# Fitting a nanobody to a Pandoraea DUF5678 protein

The site poses a mixed chemical problem: its strands present aromatic and aliphatic side chains alongside backbone groups that seek hydrogen bonds, with charged residues close by. The target is a DUF5678 domain-containing protein from Pandoraea, and the binder is a nanobody, numbered sequentially along its chain. All structures and outcomes here come from computation, and no affinity is measured.

Target sequence: MSDSNRTSGKDEGSGGQGDDRLDLPKSLTREGHVVWFHEYKKYLGYAWDESAGEIRRAHVSDPEHAIYFETFAEAMVATDRLMGPHVIIRAAKRGDKPRLLR

Starting nanobody: QVQLVESGGGLVQAGGSLRLSCAASGRTSGIKLYGWFRQAPGKEREIVGAISSTGRSAYYADSVRGRVTISRDYAQNTVYLQMNSLKPEDTAVYYCAAEGGAGLRSISSTSSWDYWGQGTQVTVSS

A model of the two together, with the target as the first chain:
Amino acid sequence: MSDSNRTSGKDEGSGGQGDDRLDLPKSLTREGHVVWFHEYKKYLGYAWDESAGEIRRAHVSDPEHAIYFETFAEAMVATDRLMGPHVIIRAAKRGDKPRLLR
Amino acid sequence: QVQLVESGGGLVQAGGSLRLSCAASGRTSGIKLYGWFRQAPGKEREIVGAISSTGRSAYYADSVRGRVTISRDYAQNTVYLQMNSLKPEDTAVYYCAAEGGAGLRSISSTSSWDYWGQGTQVTVSS
């Protein structure tokens, strides 16, 4: 009788499909759009590279260090595909679960 | 051991200009990066821009890009923030910051910066 335990043919479907495949963060720390590098679980930010003597784009782990863009378009043009596979995600306010924008 | 003192803030009409100054004193030889931050009422402190101590690398936040310039006077050990085409949304307390840490450090996080000034108020009226 308990076939559902072994071979559940019931497909959970793709509820939260974008979230699951892109491993989206649980929350962001500001309203806005950020670039999410889902394979690295990191954001686009700027950092001081002391050894190189330059301020440059970097992968950052902390959402407080991410660049928050006002618009989707600004976020799209801010990144370089050479930095890795990415998507644009948005939070409506601090602490909100971000959502995927295309 | 490093002191930063901002000046030059004030009231200005929209479209106007201001130059903020940050005088650095103390053991400044270890400073690698200077930054300008601002905090508007009810908002978190956010970066405006940064300049390396050598002046060879600079960053400007998108919200101010094209309207501000950061520069240094090495003889007076002073960092400037020139702001043009000011808007009411530029109203904030502006802070100078400095850091000399090693490695790769996010410039957007206030926790990455070792020294802070007391701030200077900029108010842009419409």

At the start, the binder's CDR3 loop makes backbone hydrogen bonds with target Tyr46, Trp48 and Glu50, while CDR1 and CDR2 touch target Trp48 and Ile55. Each trial alters the binder and is compared with the best design so far.

## 1. A102H

Problem: Ala102 in CDR3 only grazes target Glu50. What does A102H do?

Solution: Predicted affinity is lower, and the swap is dropped. His102 reaches target Val77, but the pose shifts and binder Gly103 loses its backbone bond to target Glu50. The ring may be too bulky for the original arrangement.

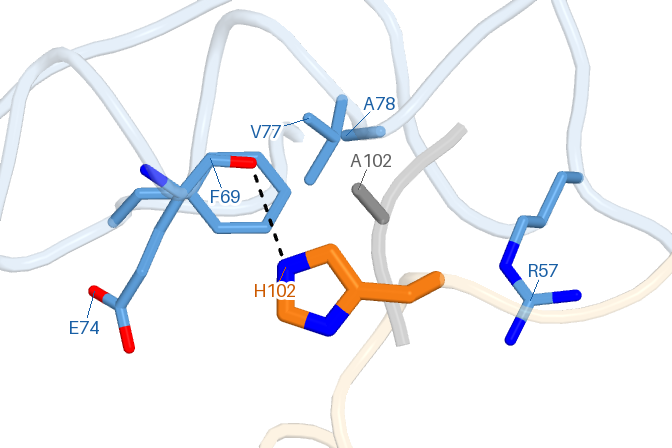
A102H near target Glu74 and Val77, with the old binder laid onto the new pose, the old side chain gray, the new one orange and target residues blue. Dashes in these pictures mark polar contacts in a single prediction; some don't hold up in repeat predictions, and the text doesn't count them.

## 2. A102G and S106P

Problem: In CDR3, Ala102 brushes target Glu50 and Ser106 rests on target His65. How do A102G and S106P fare?

Solution: The design is more likely to bind, by the model, and both swaps stay. The contacts hardly change. Proline may steady the loop while glycine eases a turn, but their effects cannot be separated.

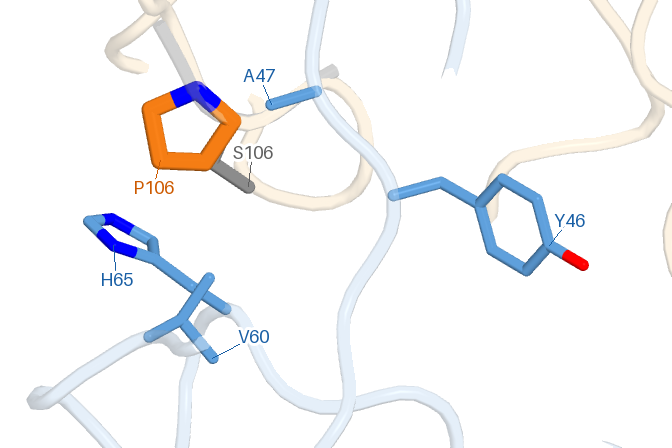
S106P with target Tyr46, Ala47, Val60 and His65.

## 3. S52K and G101N

Problem: Ser52 in CDR2 lies against target Trp48, and Gly101 in CDR3 skims target Trp48 and Glu50. What follows from S52K and G101N?

Solution: Predicted affinity is far lower, so neither is kept. The model cannot place the binder reliably. Either larger side chain might crowd target Trp48.

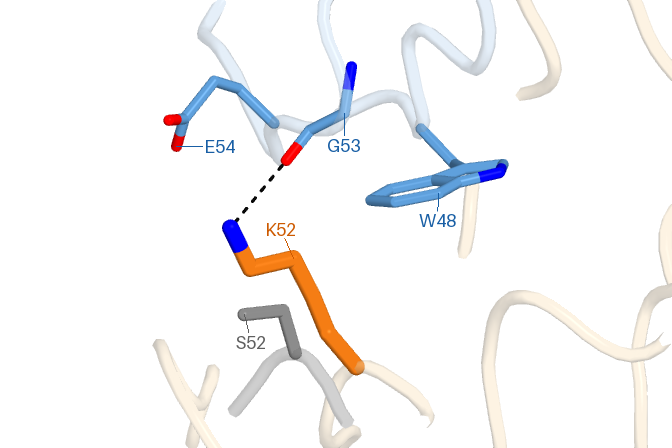
S52K with target Trp48, Gly53 and Glu54.

## 4. S109G

Problem: Ser109 in CDR3 touches and hydrogen-bonds to target His65. What happens with S109G?

Solution: The swap is expected to help and is carried forward. Gly109 bonds to target His65 through its backbone, and binder Ser111 gains a bond to the same histidine. Removing the side chain may let the loop settle more comfortably.

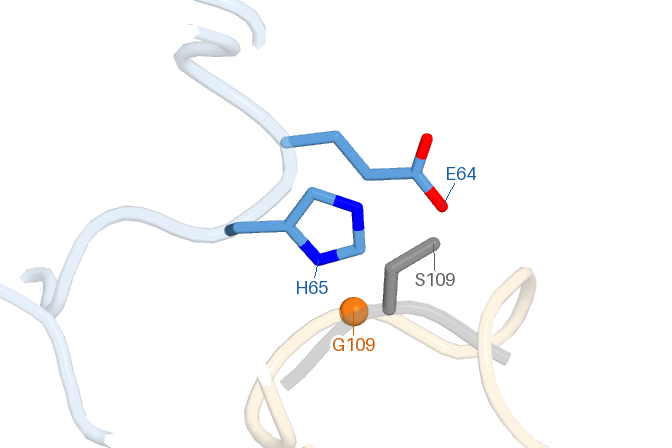
S109G with target Glu64 and His65.

## 5. Y59N

Problem: Tyr59 in CDR2 leans on target Tyr46 and Ile55. Does Y59N matter?

Solution: Predicted affinity is about the same, and tyrosine stays. Asn59 leaves target Tyr46 but bonds to the backbone of target Ile55, and binder Asp62 gains a salt bridge with target Arg57. Polar gains plausibly offset the lost packing.

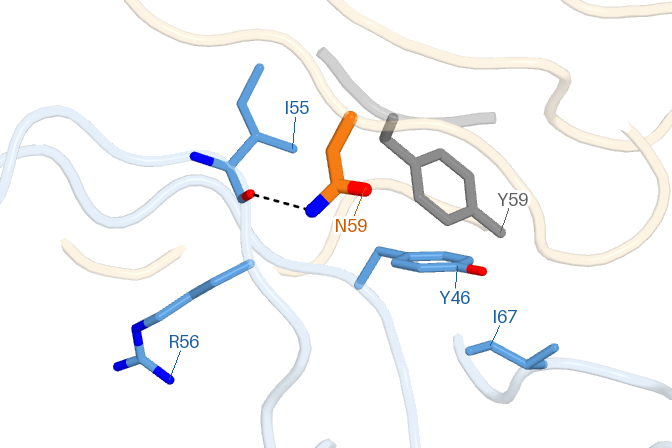
Y59N with target Tyr46, Ile55 and Arg56.

## 6. I107V and S111G

Problem: In CDR3, Ile107 bonds to the backbone of target Tyr46 and packs against it and Ala47. Ser111 hydrogen-bonds to target Glu64 and His65. What do I107V and S111G bring?

Solution: The pair is expected to hurt and is set aside. Val107 keeps the backbone bond and adds target Trp48 and Ile55, but Gly111 makes no lasting contact. Binder residues 108 and 109 also release target His65, a possible cause that cannot be assigned to either swap.

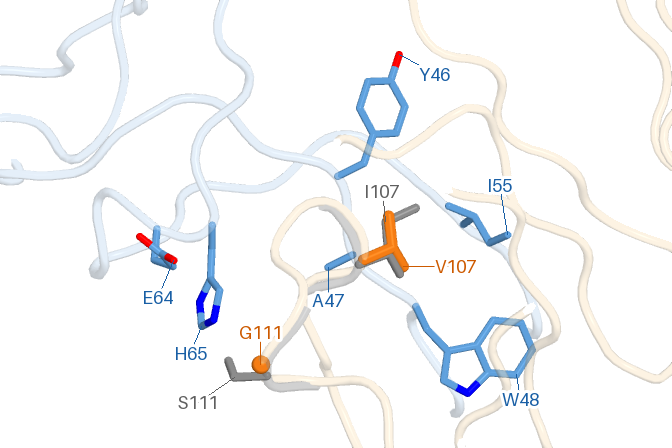
I107V and S111G with target Tyr46, Trp48, Ile55, Glu64 and His65.

## 7. A50L

Problem: Ala50 in CDR2 just reaches target Ile55. What is the effect of A50L?

Solution: This design is much less likely to bind, by the model, and alanine stays. Leu50 packs against target Ile55, but the pose moves and CDR3 loses contacts with target Ala47 and His65. The leucine probably acts as a wedge.

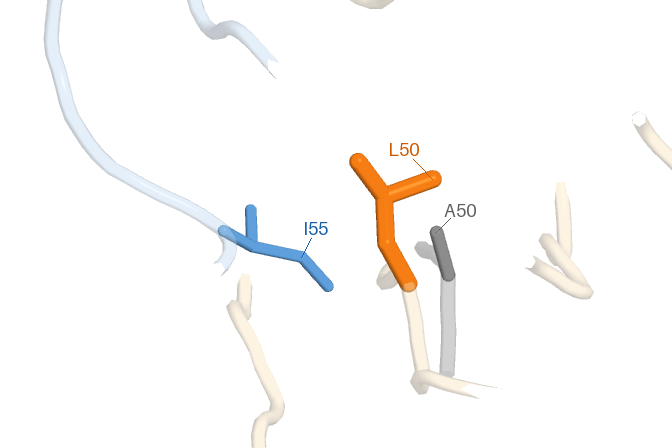
A50L with target Ile55.

## 8. G102K and G109Y

Problem: In CDR3, the backbones of Gly102 and Gly109 bond to target Glu50 and His65, respectively. How do G102K and G109Y compare?

Solution: Predicted affinity is lower, and both glycines remain. Lys102 forms no salt bridge with target Glu50, while Tyr109 rests on target His65. The backbone bonds disappear, suggesting that one or both positions benefit from glycine's flexibility.

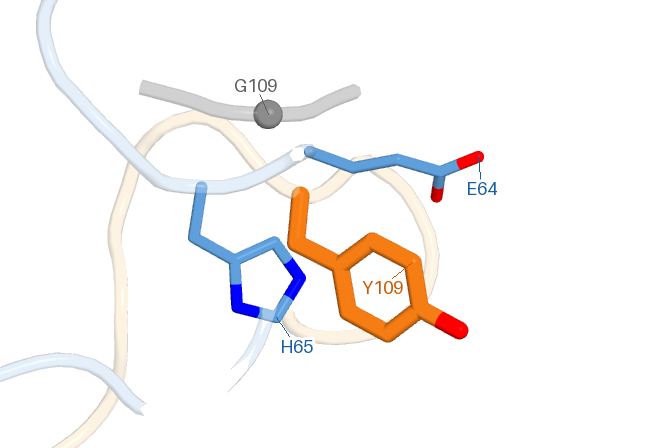
G109Y with target Glu64 and His65.

## 9. E99I and S108F

Problem: In CDR3, Glu99 grazes target Trp48 and Ser108 touches target His65. What comes of E99I and S108F?

Solution: Predicted affinity is higher, and both swaps are adopted. Phe108 spreads across target Tyr46, His65 and Ile67, while Ile99 has no stable target contact. The ring may bury more surface, though removing an acid near the acidic target strand could also contribute.

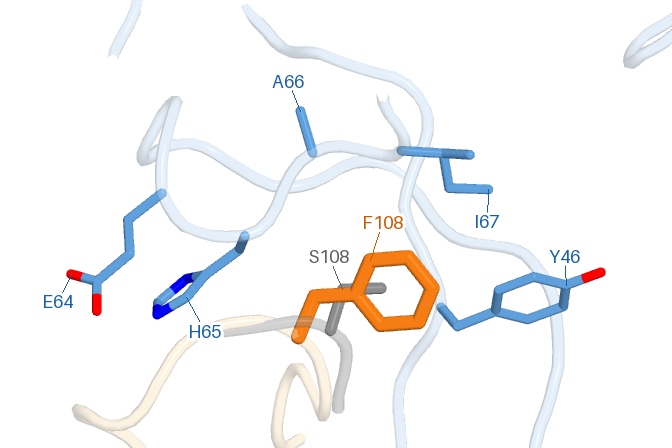
S108F with target Tyr46, His65 and Ile67.

## 10. A58T and I107L

Problem: Ala58 in CDR2 brushes target Ile55, and Ile107 in CDR3 lies along target Tyr46 and Ala47. What do A58T and I107L change?

Solution: Predicted affinity is essentially level, so neither is adopted here. Thr58 remains peripheral, while Leu107 adds target Trp48 and Ile55. Binder Glu44 comes near target Glu64, and that repulsion might cancel a packing gain.

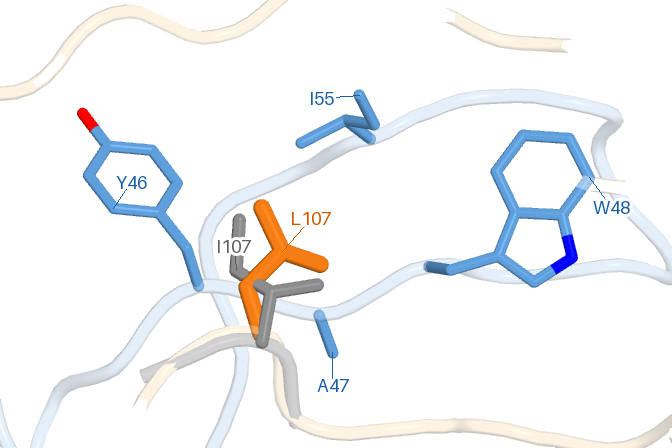
I107L with target Tyr46, Ala47, Trp48 and Ile55.

## 11. S57Q and F108N

Problem: Ser57 in CDR2 touches target Glu54 and bonds to the backbone of target Ile55. Phe108 covers target Tyr46, His65 and Ile67. How do S57Q and F108N perform?

Solution: The design is about as likely to bind, by the model, and is not kept. Gln57 retains the bond and adds packing on target Ile55. Asn108 trades the ring's contacts for a bond to the backbone of target Tyr46. These gains may compensate for the missing ring.

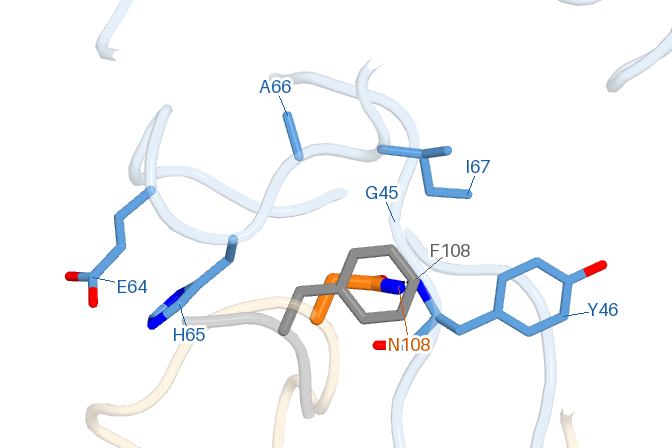
F108N with target Tyr46, His65 and Ile67.

## 12. I107L and W113Y

Problem: In CDR3, Ile107 packs against target Tyr46 and Ala47, while Trp113 makes no steady contact. What results from I107L and W113Y?

Solution: Together they are expected to help, and both go forward. Leu107 keeps the backbone bond and now sits on target Tyr46 and Ile55. Binder Ile99 reaches target Trp48, although hydrogen bonds to target Glu50 and His65 are lost. Tyr113 stays off the target. Since I107L brought no gain alongside A58T, Tyr113 may help shape the loop, but neither swap is tested alone.

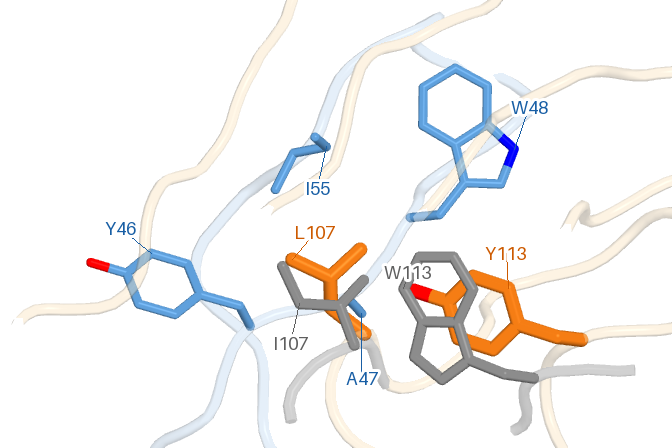
I107L and W113Y with target Tyr46, Ala47, Trp48 and Ile55.

## 13. R105G

Problem: Arg105 in CDR3 makes a backbone-to-backbone bond with target Trp48. Does R105G make a difference?

Solution: Predicted affinity is lower, and arginine stays. Gly105 loses the bond and only skims the target strand. A side chain can evidently matter to a backbone contact, perhaps because glycine leaves this stretch too flexible.

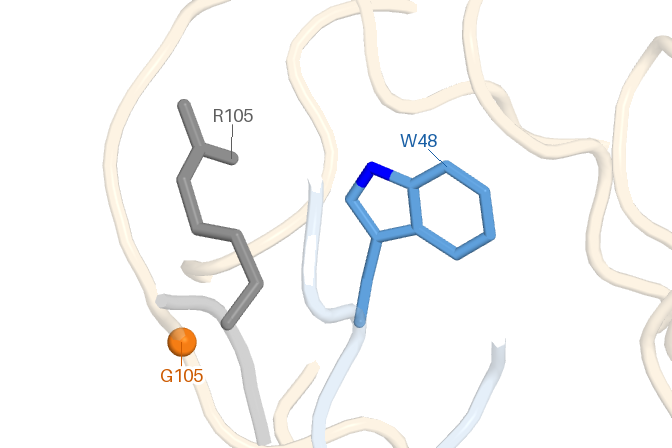
R105G with target Trp48.

## 14. F108R

Problem: Phe108 now contacts target Tyr46, His65, Ala66 and Ile67. What does F108R do there?

Solution: The swap is expected to hurt and is discarded. Arg108 keeps only target His65 from that patch and approaches target Arg30. Lost packing combined with like-charge repulsion is the likely cost.

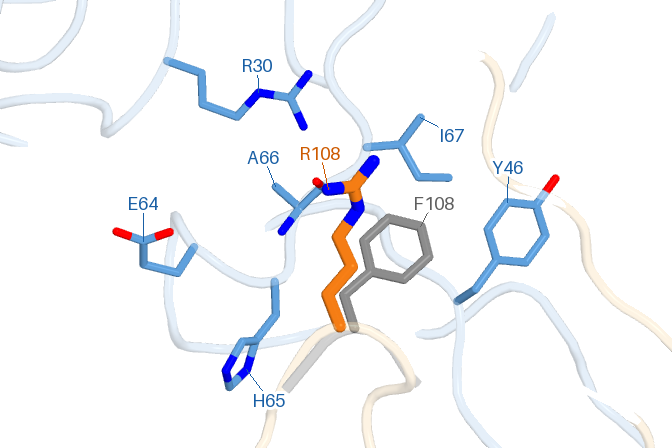
F108R with target Arg30, Tyr46, His65 and Ile67.

## 15. S52V and S57L

Problem: In CDR2, Ser52 meets target Trp48, while Ser57 touches target Glu54 and bonds to the Ile55 backbone. How do S52V and S57L fare?

Solution: The design is less likely to bind, by the model, so both serines remain. The new side chains each pack on target Ile55, but Leu57 cannot make the hydrogen bond, and binder Tyr59 loses that isoleucine. The added hydrophobic contact may not repay these losses.

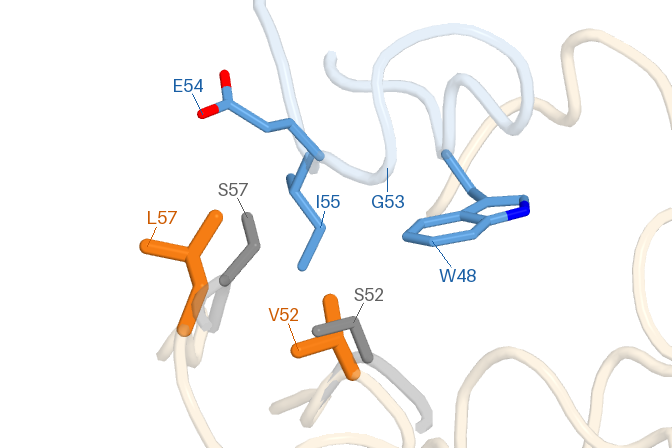
S52V and S57L with target Trp48, Glu54 and Ile55.

## 16. L107M and F108H

Problem: Leu107 sits on target Tyr46 and Ile55, and Phe108 spans target Tyr46 and His65 through Ile67. What happens with L107M and F108H?

Solution: Predicted affinity is much lower, and the pair is dropped. Met107 keeps the backbone bond and touches more of the target, but His108 holds only target His65, which binder Pro106 releases. Poorer coverage of that patch may contribute, though either swap could be responsible.

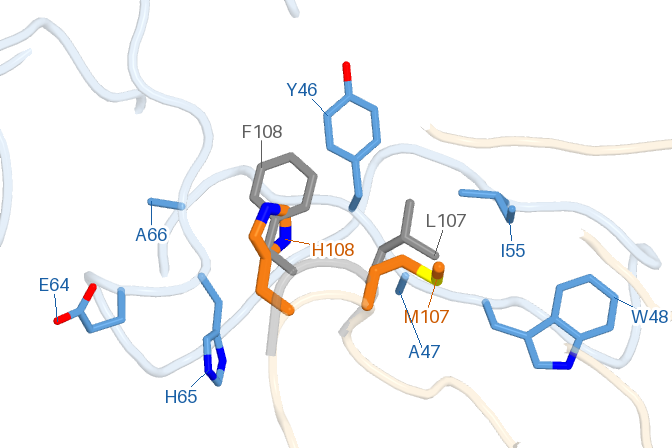
L107M and F108H with target Tyr46, Trp48, Ile55 and His65.

## 17. G102A and L107W

Problem: Gly102 grazes target Glu50, and Leu107 packs against target Tyr46 and Ile55. What follows from G102A and L107W?

Solution: They are expected to hurt greatly, and neither stays. No dependable pose emerges. The starting design accommodates Ala102, so the bulky tryptophan is the likelier suspect, though it is not isolated.

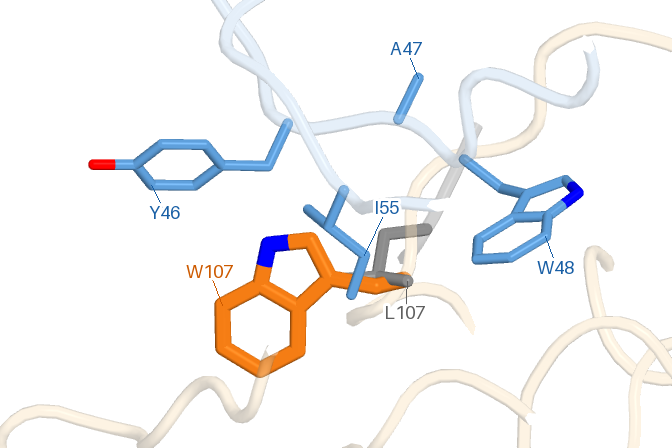
L107W with target Tyr46, Ala47, Trp48 and Ile55.

## 18. L107F and F108Y

Problem: Leu107 bonds to the backbone of target Tyr46, and Phe108 packs on that residue and His65 through Ile67. What do L107F and F108Y bring?

Solution: Binding is far less likely, by the model, and both are discarded. Phe107 still packs but loses the backbone bond, while Tyr108 loses target Tyr46 and Ala66. The added bulk may push the loop away from the strand.

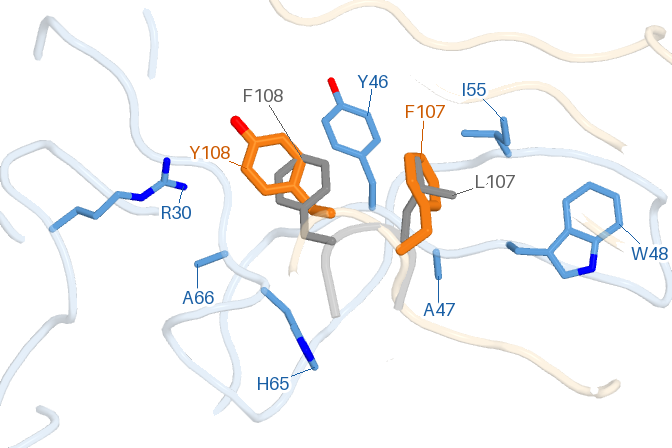
L107F and F108Y with target Tyr46, Ile55, His65 and Ala66.

## 19. Y59W

Problem: Tyr59 in CDR2 rests against target Tyr46 and Ile55. What does Y59W change?

Solution: Predicted affinity is about unchanged, and tyrosine is retained. Trp59 touches the same residues, so the larger ring seems to offer nothing extra.

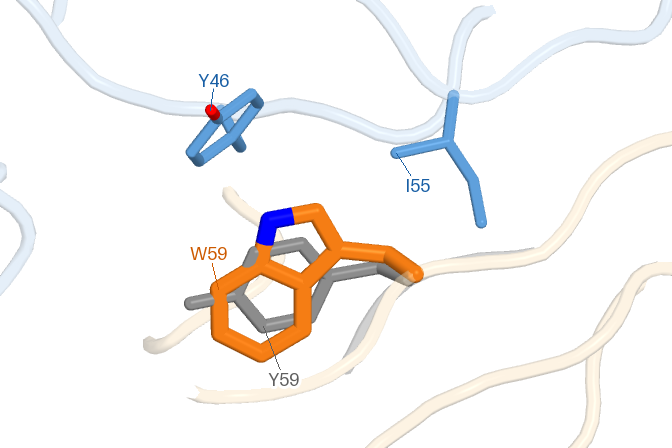
Y59W with target Tyr46 and Ile55.

## What this target wants

The best design overall comes from trial 12 and carries E99I, A102G, S106P, I107L, S108F, S109G and W113Y. Its predicted affinity is far higher than at the start, and its interface is modelled with confidence.

Final nanobody: QVQLVESGGGLVQAGGSLRLSCAASGRTSGIKLYGWFRQAPGKEREIVGAISSTGRSAYYADSVRGRVTISRDYAQNTVYLQMNSLKPEDTAVYYCAAIGGGGLRPLFGTSSYDYWGQGTQVTVSS

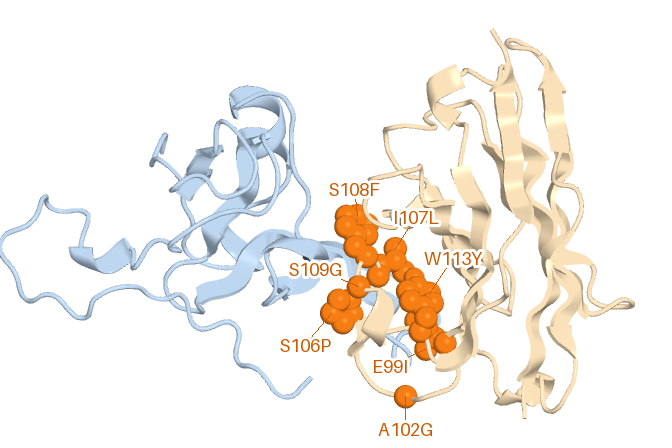
The whole final complex, with the target pale blue, the binder pale orange and side chains that differ from the start as orange spheres.

The predictions favor a CDR3 that pairs with the target strand, with the backbones of binder Arg105 and Leu107 bonded to target Trp48 and Tyr46. Position 107 suits a medium aliphatic side chain. Phe108 covers target Tyr46 and His65 through Ile67, although asparagine holds level when paired with Gln57. Binder Pro106 rests on target Val60 and His65, Leu104 lies on target Ala47 and Asp49, and glycine suits binder positions 102 and 109.

Binder Lys32, Leu33, Ser52 and Ile99 surround target Trp48, and salt bridges join binder Lys32 and Glu44 to target Glu50 and Arg94, respectively. In CDR2, the predictions favor small residues at 50 and 52 and a hydrogen-bonding side chain at 57, while 59 tolerates both aromatic and polar residues.

They disfavor bulk at binder positions 50 and 102, glycine at 105 and positive charge at 108 near target Arg30. Aromatic residues at 107 also fare poorly, though only tested in pairs. Extra contacts seem worth little when they cost backbone pairing or displace the binder.